# Swapping side chains on a nanobody against a CarD-family regulator

The target is a CarD-family transcriptional regulator from Micrococcales, possibly just one domain of it: MQQSHVVGHTLVYPHHGAVTITAIDVKKIGGVERTWLTLQPLLNELSIQIPADQLSEIGVRELIDRDGIESLIQILQEEFTEEPGNWSRRFKANGEKLASGSVHRVGEVVRDLWRRSQGAKLSTGEKAMYQRASGILVTEFALARGISETEAYEEVERILAGEKITV

The starting nanobody, numbered sequentially like the target: QVQLVETGGGLVQAGGSLRLSCAASGNISSNNDIGWFRQAPGKQRELVAAISGRGVLMYADSVKGRFTISRDNTKGSVYLQMNSLKPEDTAVYYCAAFIWLFREPNVDYWGRGTQVTVSS

The two are predicted to dock like this:
């Protein structure tokens, strides 16, 4: 199911944030004709070229709407139930959530690691995972809210701490 | 042990072309991008082009349209075809295997580098 693959449309690319489609071309590479999108990240001087049929597998998404923001806030504020036992199991589960391509699941990783960090030091791997997850979340939150990433980061932390936020 | 070996550097006149090759040996994770960074004298090392395991291509804006990255899956080699070279492309070019951490490359393995010099 394709949503508006037209030049000028904005999508969210994992780890690169908001990207705009700047070109759509049919290319024959290795004898196979495929539709290729050229994506320009909003804040980077980088050009991304991706086959249109790989968007879903890579986790490229439409920007969340107002209902999506409200759902994300609810996820960030859900009561944290600490998983007992092995940090290795928790780390693997969080990695799978990040690989899912769901901002919903990214929010769960951010929530769980942030709350753990309030009571204990995160491992080096958990810190890196938190930075990665929060970056993805903050980028999408900033775009959906129409605010800077700095403002979005601060707002997400207030949400995690239990503050009421009007969407 | 992972090794990345670059070849194809050299001296070329402005407007000319070079093709860099990166041969990889050892176990490189399928999650790594493989690409080219460059460092000009007095400047920071910067990403030039990369190709992911899924075939996604990335180019710095300064080289878009002039450079083409590709991979030979049978040999496991990654190539950088550099056309329409300019003096500002002069740098040491490094092959690298890396991942993305929130818009920033995090390099796991570096090659030793190959000099590219573009004369005016």
């Amino acid at each position: 199911m394709q949503q508006s693959h037209v030049v000028g449309h904005t999508l969210v690319y994992p780890h690169h944030g908001a990207v705009t489609i700047t070109a759509i071309d049919v290319k024959k590479i290795g004898g196979v004709e495929r539709t290729w999108l050229t994506l320009q990240p909003l804040l980077n001087e980088l050009s991304i070229q991706i086959p249109a049929d790989q968007l879903s597998e890579i986790g490229v998404r439409e920007l969340i709407d107002r209902d999506g923001i409200e759902s994300l806030i609810q996820i960030l504020q859900e009561e944290f139930t600490e998983e007992p036992g092995n940090w290795s199991r928790r780390f693997k589960a969080n990695g799978e959530k990040l690989a899912s391509g769901s901002v919903h699941r990214v929010g769960e990783v951010v929530r769980d690691l942030w709350r753990r960090s309030q009571g204990a030091k995160l491992s080096t791997g958990e810190k890196a995972m938190y930075q990665r997850a929060s970056g993805i979340l903050v980028t999408e939150f900033a775009l959906a809210r129409g605010i800077s990433e700095t403002e979005a980061y601060e707002e997400v932390e207030r949400i995690l701490a239990g503050e009421k936020i009007t969407v | 042990q992972v090794q990345l070996v670059e070849t194809g550097g050299g001296l070329v006149q402005a407007g000319g072309s070079l093709r860099l090759s990166c041969a990889a040996s050892g176990n490189i994770s399928s999650n790594n991008d493989i690409g080219w960074f460059r460092q000009a004298p007095g400047k920071q090392r910067e990403l030039v082009a990369a190709i992911s395991g899924r075939g996604v291509l990335m180019y710095a804006d300064s080289v878009k349209g002039r450079f083409t990255i590709s991979r030979d899956n049978t040999k496991g080699s990654v190539y950088l075809q550099m056309n329409s070279l300019k003096p500002e492309d002069t740098a040491v070019y490094y092959c690298a295997a890396f991942i993305w951490l929130f818009r920033e490359p995090n390099v796991d393995y570096w090659g030793r580098g190959t000099q590219v010099t573009v004369s005016s």

All structures and binding outcomes here are computed, not measured.

## 1. V56F and L57F

In the binder's CDR2, Val56 rests against target Ile50, while Leu57 contacts target Trp36 and pairs backbones with target Gln49. Our model estimates that these swaps sharply diminish binding. No reliable pose emerges, perhaps because two rings crowd the paired strands. The starting design remains the current lead.

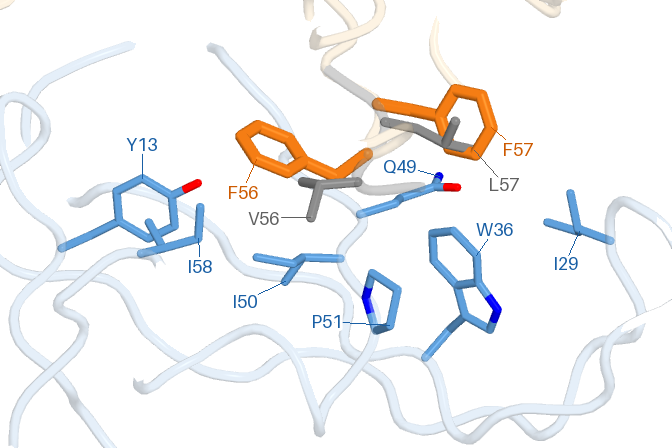
V56F and L57F near target Trp36, Gln49 and Ile50, with old side chains gray, new ones orange and target residues blue. Throughout, dashed lines are the polar contacts of just the one model drawn; the discussion ignores those that don't recur across predictions.

## 2. R54L and L57W

Leu57 changes along with CDR2's Arg54, which contacts target Ile58 and forms a salt bridge with target Glu57. Predicted binding is worse than the current lead's. Trp57 keeps its backbone bond and adds target Ile29, but Leu54 cannot make the salt bridge, a plausible cost. Neither swap is kept.

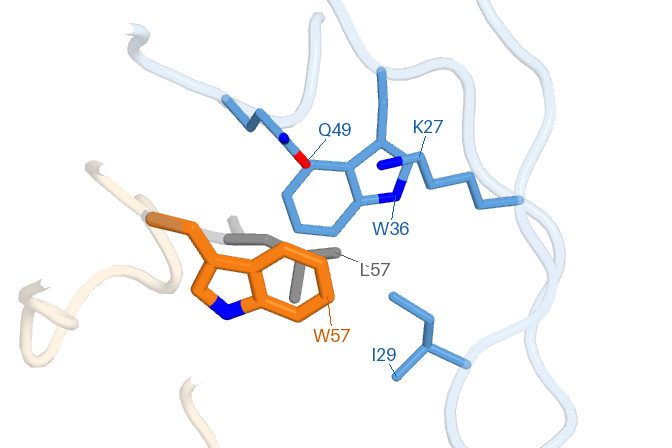
L57W beside target Ile29, Trp36 and Gln49.

## 3. G55M and L101Y

CDR2's Gly55 grazes target Trp36 and Gln49, and CDR3's Leu101 grazes target Arg132. The substitutions greatly reduce predicted affinity and are dropped. The model finds no convincing pose. Light contact need not mean spare room, and glycine may permit a backbone shape that methionine resists.

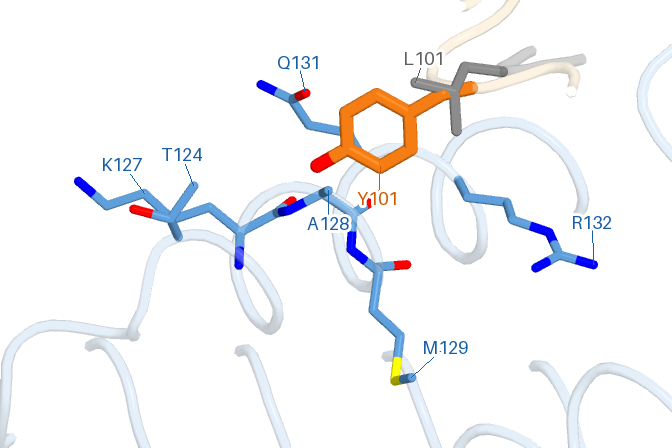
L101Y, overlaid on the earlier pose, near target Ala128, Gln131 and Arg132.

## 4. M58E and L101T

Leu101 changes together with CDR2's Met58, which lies against target His16 and Ile48. The computed verdict is stabilizing, making this the current lead. Glu58 hydrogen-bonds to target His16 and still touches Ile48. Thr101 brushes target His15, while binder Phe102 gains contact with target His15 and Gly17. Either the new bond or a resettled CDR3 could explain the gain.

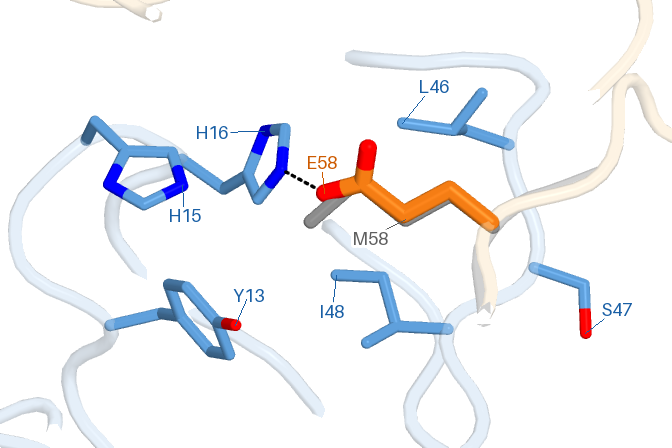
M58E among target His16, Leu46 and Ile48.

## 5. F102Y and R103L

In CDR3, Phe102 touches target His15, Gly17, Gly135, Ile136 and Thr139. Arg103 pairs backbones with target His15, contacts His16 and Leu43, hydrogen-bonds to Thr139 and forms a salt bridge with Glu149. We estimate essentially unchanged binding, so the current lead stays. Tyr102 retains only target His15 and Ile136. Leu103 keeps the backbone bond and packing, suggesting that arginine's charged tip is dispensable.

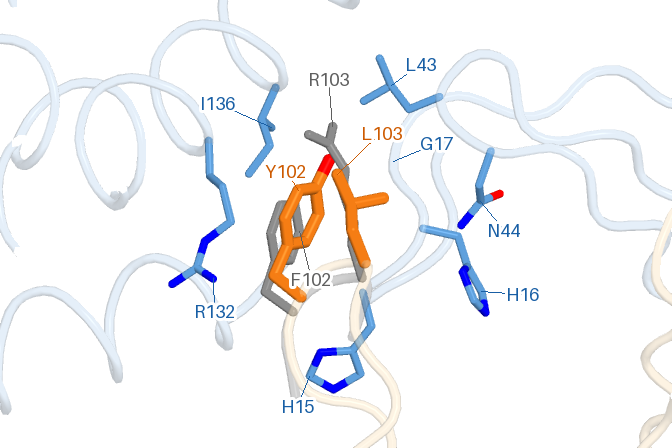
F102Y and R103L near target His15, Leu43 and Ile136, with the old binder overlaid on the new pose.

## 6. V56N and F102Y

The Phe102 swap recurs, now with one at Val56, which contacts target Ile50 and Ile58. Modelled binding is far worse, and the variant is discarded. Tyr102 hydrogen-bonds to target Thr139, while Asn56 loses target Ile58. Since tyrosine was tolerated in variant 5, suspicion falls on placing a polar amide against a hydrophobic patch.

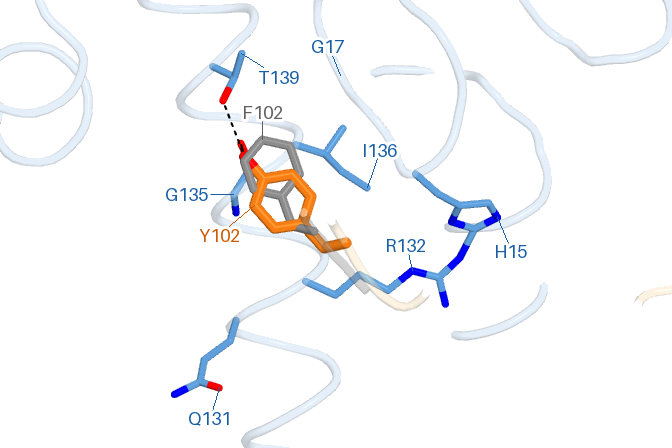
F102Y near target Gly135, Ile136 and Thr139.

## 7. V56D and L57V

Val56 sits on the two target isoleucines, and Leu57 on target Trp36. These swaps severely lower expected affinity and are not retained. No dependable pose results. Burying aspartate's charge is probably costly, and the shorter valine may fall short of the tryptophan.

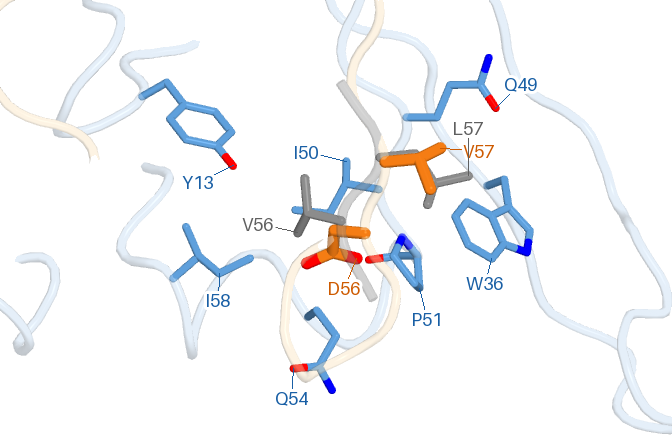
V56D and L57V, overlaid on the earlier pose, near target Trp36, Ile50 and Ile58.

## 8. F102T and R103L

Phe102 again starts between target His15 and Ile136, with Arg103 reaching target Glu149. The prediction is stabilizing, and this becomes the current lead. Thr102 hydrogen-bonds to the backbone of target Leu98, bonds through its own backbone to Arg132, and contacts both residues and Ile136. Leu103 adds target Arg132 and Ile136, and binder Glu104 gains a salt bridge with that arginine. Binder Asp61 bonds to target Gln40, though binder Glu58 loses target His16 and Ile48.

Variant 5 differs only in having Tyr102, so threonine makes the difference here, probably by letting CDR3 settle against the target's helices.

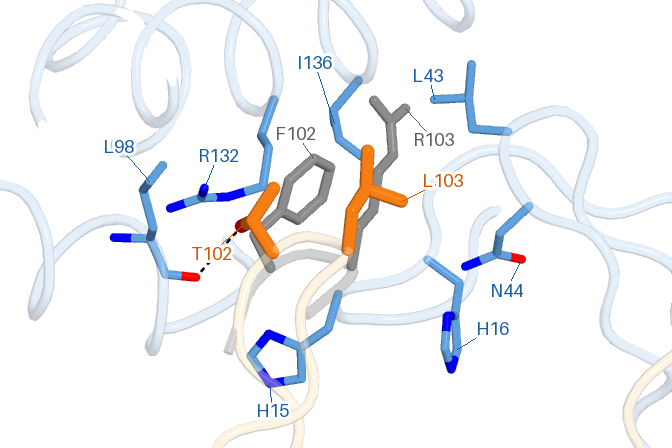
F102T and R103L near target Leu98, Arg132 and Ile136, with the old binder overlaid on the new pose.

## 9. Y59E, T101S and T102V

CDR2's Tyr59 pairs backbones with target Ser47 and leans on Gln49. Thr101 skims target His15 and Ala99, and Thr102 bonds to target Leu98. Our model estimates much weaker binding, with no trustworthy pose, so the current lead stands. Valine resembles threonine but lacks its hydrogen-bonding hydroxyl, although the other swaps may share the blame.

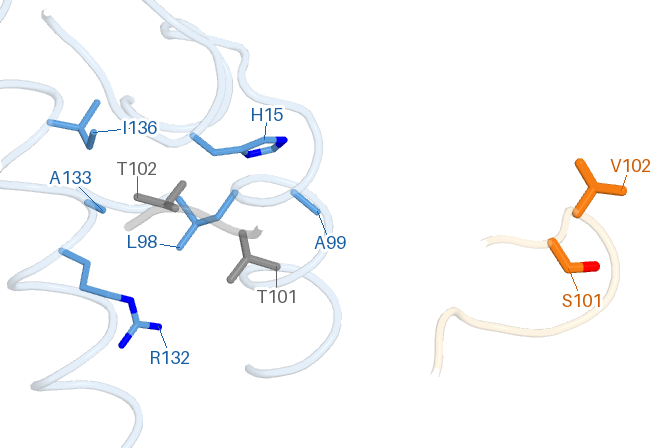
T102V and T101S, overlaid on the earlier pose, near target Leu98, Ala99 and Arg132.

## 10. V56M and Y59T

Val56 covers target Ile50 and Ile58, while Tyr59 lies along target Ser47 and Gln49. Binding is computed to be worse, and the swaps are dropped. Met56 keeps both isoleucines, and Thr59 keeps the backbone bond but loses target Gln49. Binder Arg54 and Leu57 stop packing against target Glu57 and Trp36, respectively, suggesting that CDR2 sits less snugly.

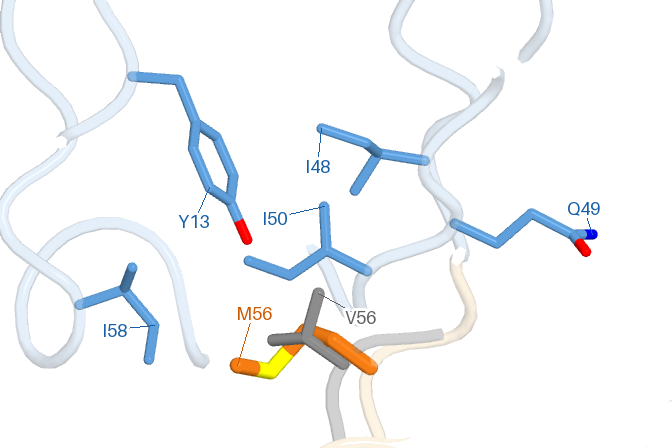
V56M beside target Ile50 and Ile58.

## 11. T101L and T102F

These swaps restore the starting residues where Thr101 skims target Ala99 and Thr102 bonds to target Leu98 and Arg132. They reduce predicted affinity, so both threonines stay. Leu101 makes no lasting contact. Phe102 touches target Leu98, Arg132, Ala133 and Ile136 but forms neither hydrogen bond. Its packing apparently cannot compensate, even with binder Glu58 bonding to target His16 again.

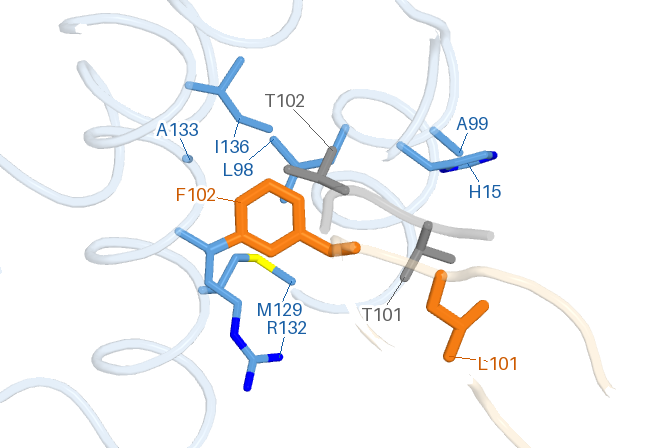
T102F and T101L near target Leu98, Ala133 and Ile136.

## 12. V56N, L57N and Y59N

These CDR2 residues cover target Ile50, Ile58, Trp36 and Gln49, and hold the backbone bonds to target Gln49 and Ser47. The modelled effect is strongly destabilizing, and the variant is set aside. No credible pose appears. Asparagine offers little hydrophobic surface and is a poor strand former, so packing and pairing may both suffer.

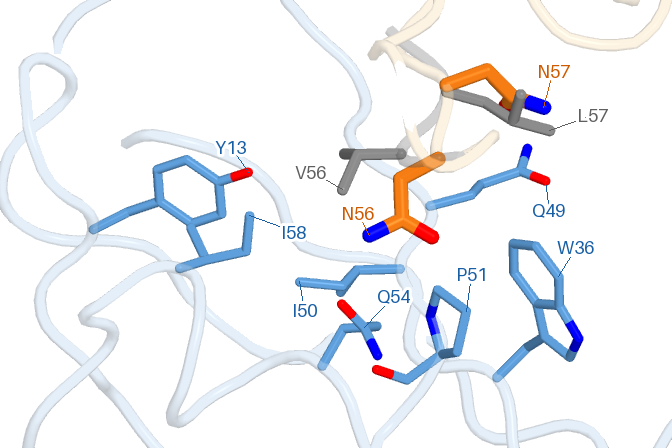
V56N and L57N, overlaid on the earlier pose, near target Trp36, Gln49 and Ile50.

## 13. D33E, G53N and I99T

Asp33 in CDR1, Gly53 in CDR2 and Ile99 in CDR3 make no consistent target contact. We estimate improved binding, and all three swaps enter the current lead. The new residues make no steady contact either. Elsewhere, binder Glu58 meets target Leu46, Trp100 gains a backbone hydrogen bond with target His15, and Thr101 bonds to the backbone of target Ala99, while Tyr59 leaves target Gln49. The effect seems indirect, perhaps through loop shape, and no single swap can be credited.

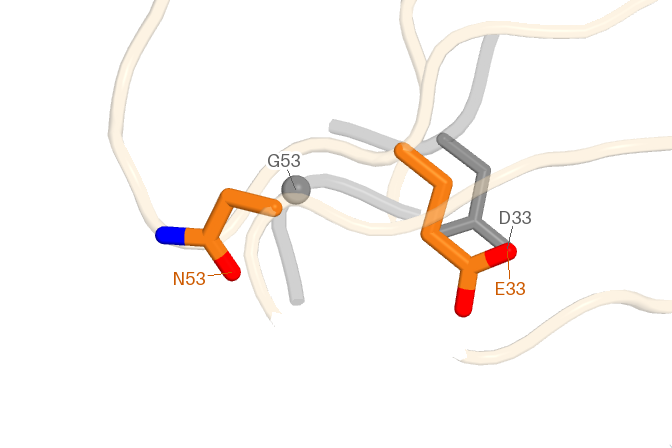
D33E and G53N, with no target residue close enough to draw.

## 14. E58S and L103R

Glu58 touches target Leu46. Leu103 pairs backbones with target His15 and contacts His16, Leu43, Arg132 and Ile136. Predicted binding is far worse, leaving the current lead in place. Ser58 keeps its contact. Arg103 regains the salt bridge to target Glu149 but abandons Arg132 and Ile136, and binder Asp61, Trp100 and Thr101 lose hydrogen bonds. Arginine served the earlier CDR3 but may disrupt this arrangement, though serine's share is unknown.

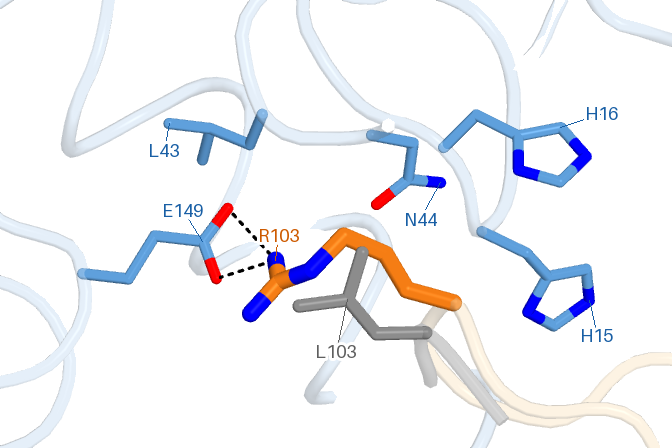
L103R near target His15, Leu43 and Glu149, with the old binder overlaid on the new pose.

## 15. L57Y and W100Y

Leu57 contacts target Trp36, while CDR3's Trp100 lies against target His15, His16 and Leu46. The substitutions lower expected affinity and are not adopted. Tyr57 preserves leucine's contacts, but Tyr100 loses target Leu46 and the backbone bond with His15. Binder Val56 and Thr101 also lose contacts. The smaller ring at 100 may be unable to span the site.

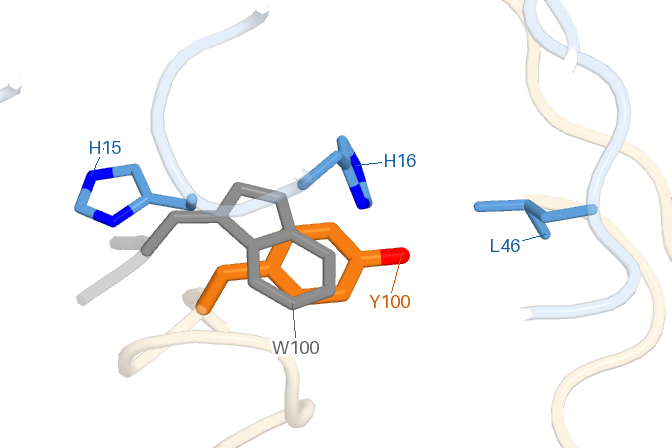
W100Y beside target His15, His16 and Leu46.

## 16. R54L, L57G and T102Q

Arg54 now hydrogen-bonds to target Gln54 besides its salt bridge with Glu57. Leu57 touches target Trp36, and Thr102 engages target Leu98, Arg132 and Ile136. The computed verdict is heavily destabilizing, so the current lead stays. Leu54 loses both polar interactions, Gly57 keeps only its backbone bond, and Gln102 merely touches target Leu98. Losses at three sites probably add up.

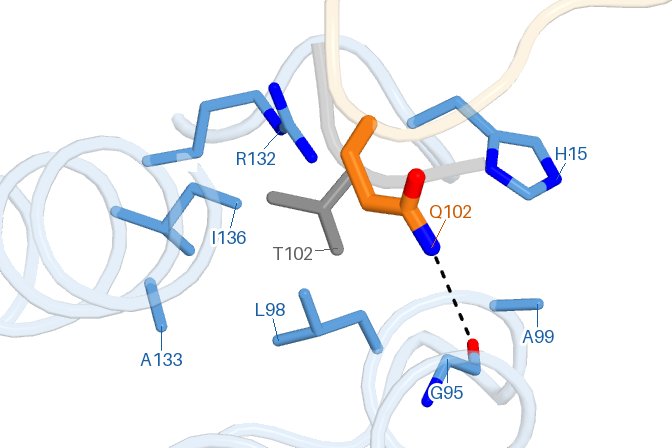
T102Q near target Leu98, Arg132 and Ile136.

## 17. R54Y, G55R and Y59I

Arg54 binds target Gln54 and Glu57, Gly55 grazes target Trp36, Gln49 and Pro51, and Tyr59 pairs with target Ser47. Our model estimates a steep fall in binding, and the swaps are dropped. Without a reliable pose, the cause is uncertain, but a lost salt bridge and crowding at 55 are candidates.

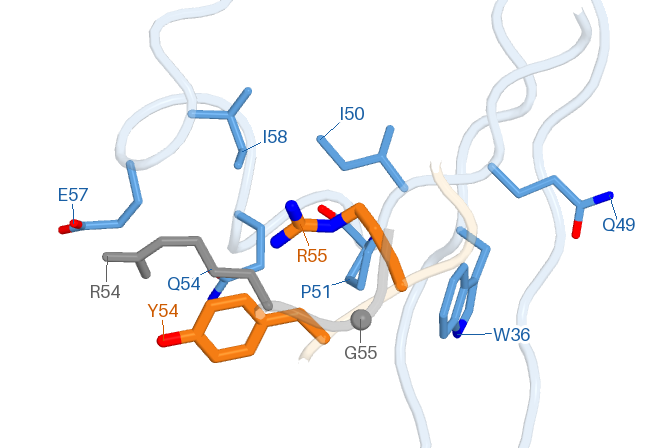
R54Y and G55R, overlaid on the earlier pose, near target Trp36, Pro51 and Glu57.

## What the predictions favor

The best design is variant 13, carrying D33E, G53N, M58E, I99T, L101T, F102T and R103L: QVQLVETGGGLVQAGGSLRLSCAASGNISSNNEIGWFRQAPGKQRELVAAISNRGVLEYADSVKGRFTISRDNTKGSVYLQMNSLKPEDTAVYYCAAFTWTTLEPNVDYWGRGTQVTVSS

Its modelled interface is confident, and it is predicted to bind far better than the start.

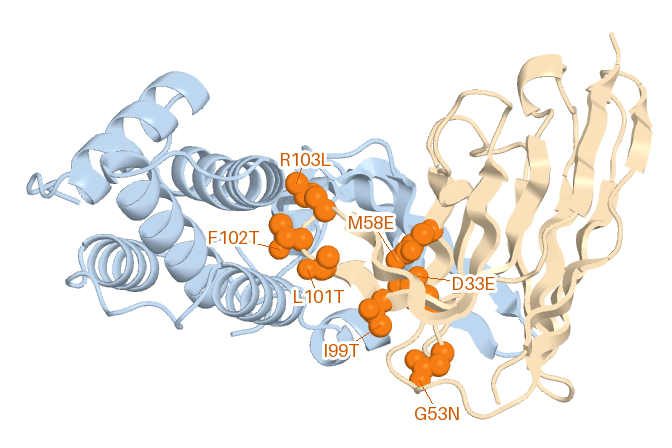
The whole final complex, with the target pale blue, the binder pale orange and side chains that differ from the start as orange spheres.

The predictions favor a binder that runs along the target's strand, with Leu57, Tyr59 and framework Asp61 pairing backbones with target Gln49, Ser47 and Glu45. Framework Lys64 also contacts target Ser47. Around this pairing, they favor a positive side chain at 54 for target Glu57, glycine at 55, a compact hydrophobe at 56 for target Ile50 and Ile58, and leucine at 57 for target Trp36. Glu58 ends beside target Leu46, but its own contribution is unresolved.

In CDR3, they favor the broad ring of Trp100 over target His15, His16 and Leu46, and small hydroxyl-bearing threonines at 101 and 102 for the backbone of target Ala99 and Leu98. Hydrophobic Leu103 links target Leu43 and Ile136, and acidic Glu104 meets target Arg132.

Because swaps always came in groups, the cautions are inferences. The predictions argue against polar or bulky residues at 56, large residues at 55, losing the charge at 54 and shrinking the ring at 100. Once CDR3 rests against the helices, they also disfavor replacing Thr102 or restoring arginine at 103.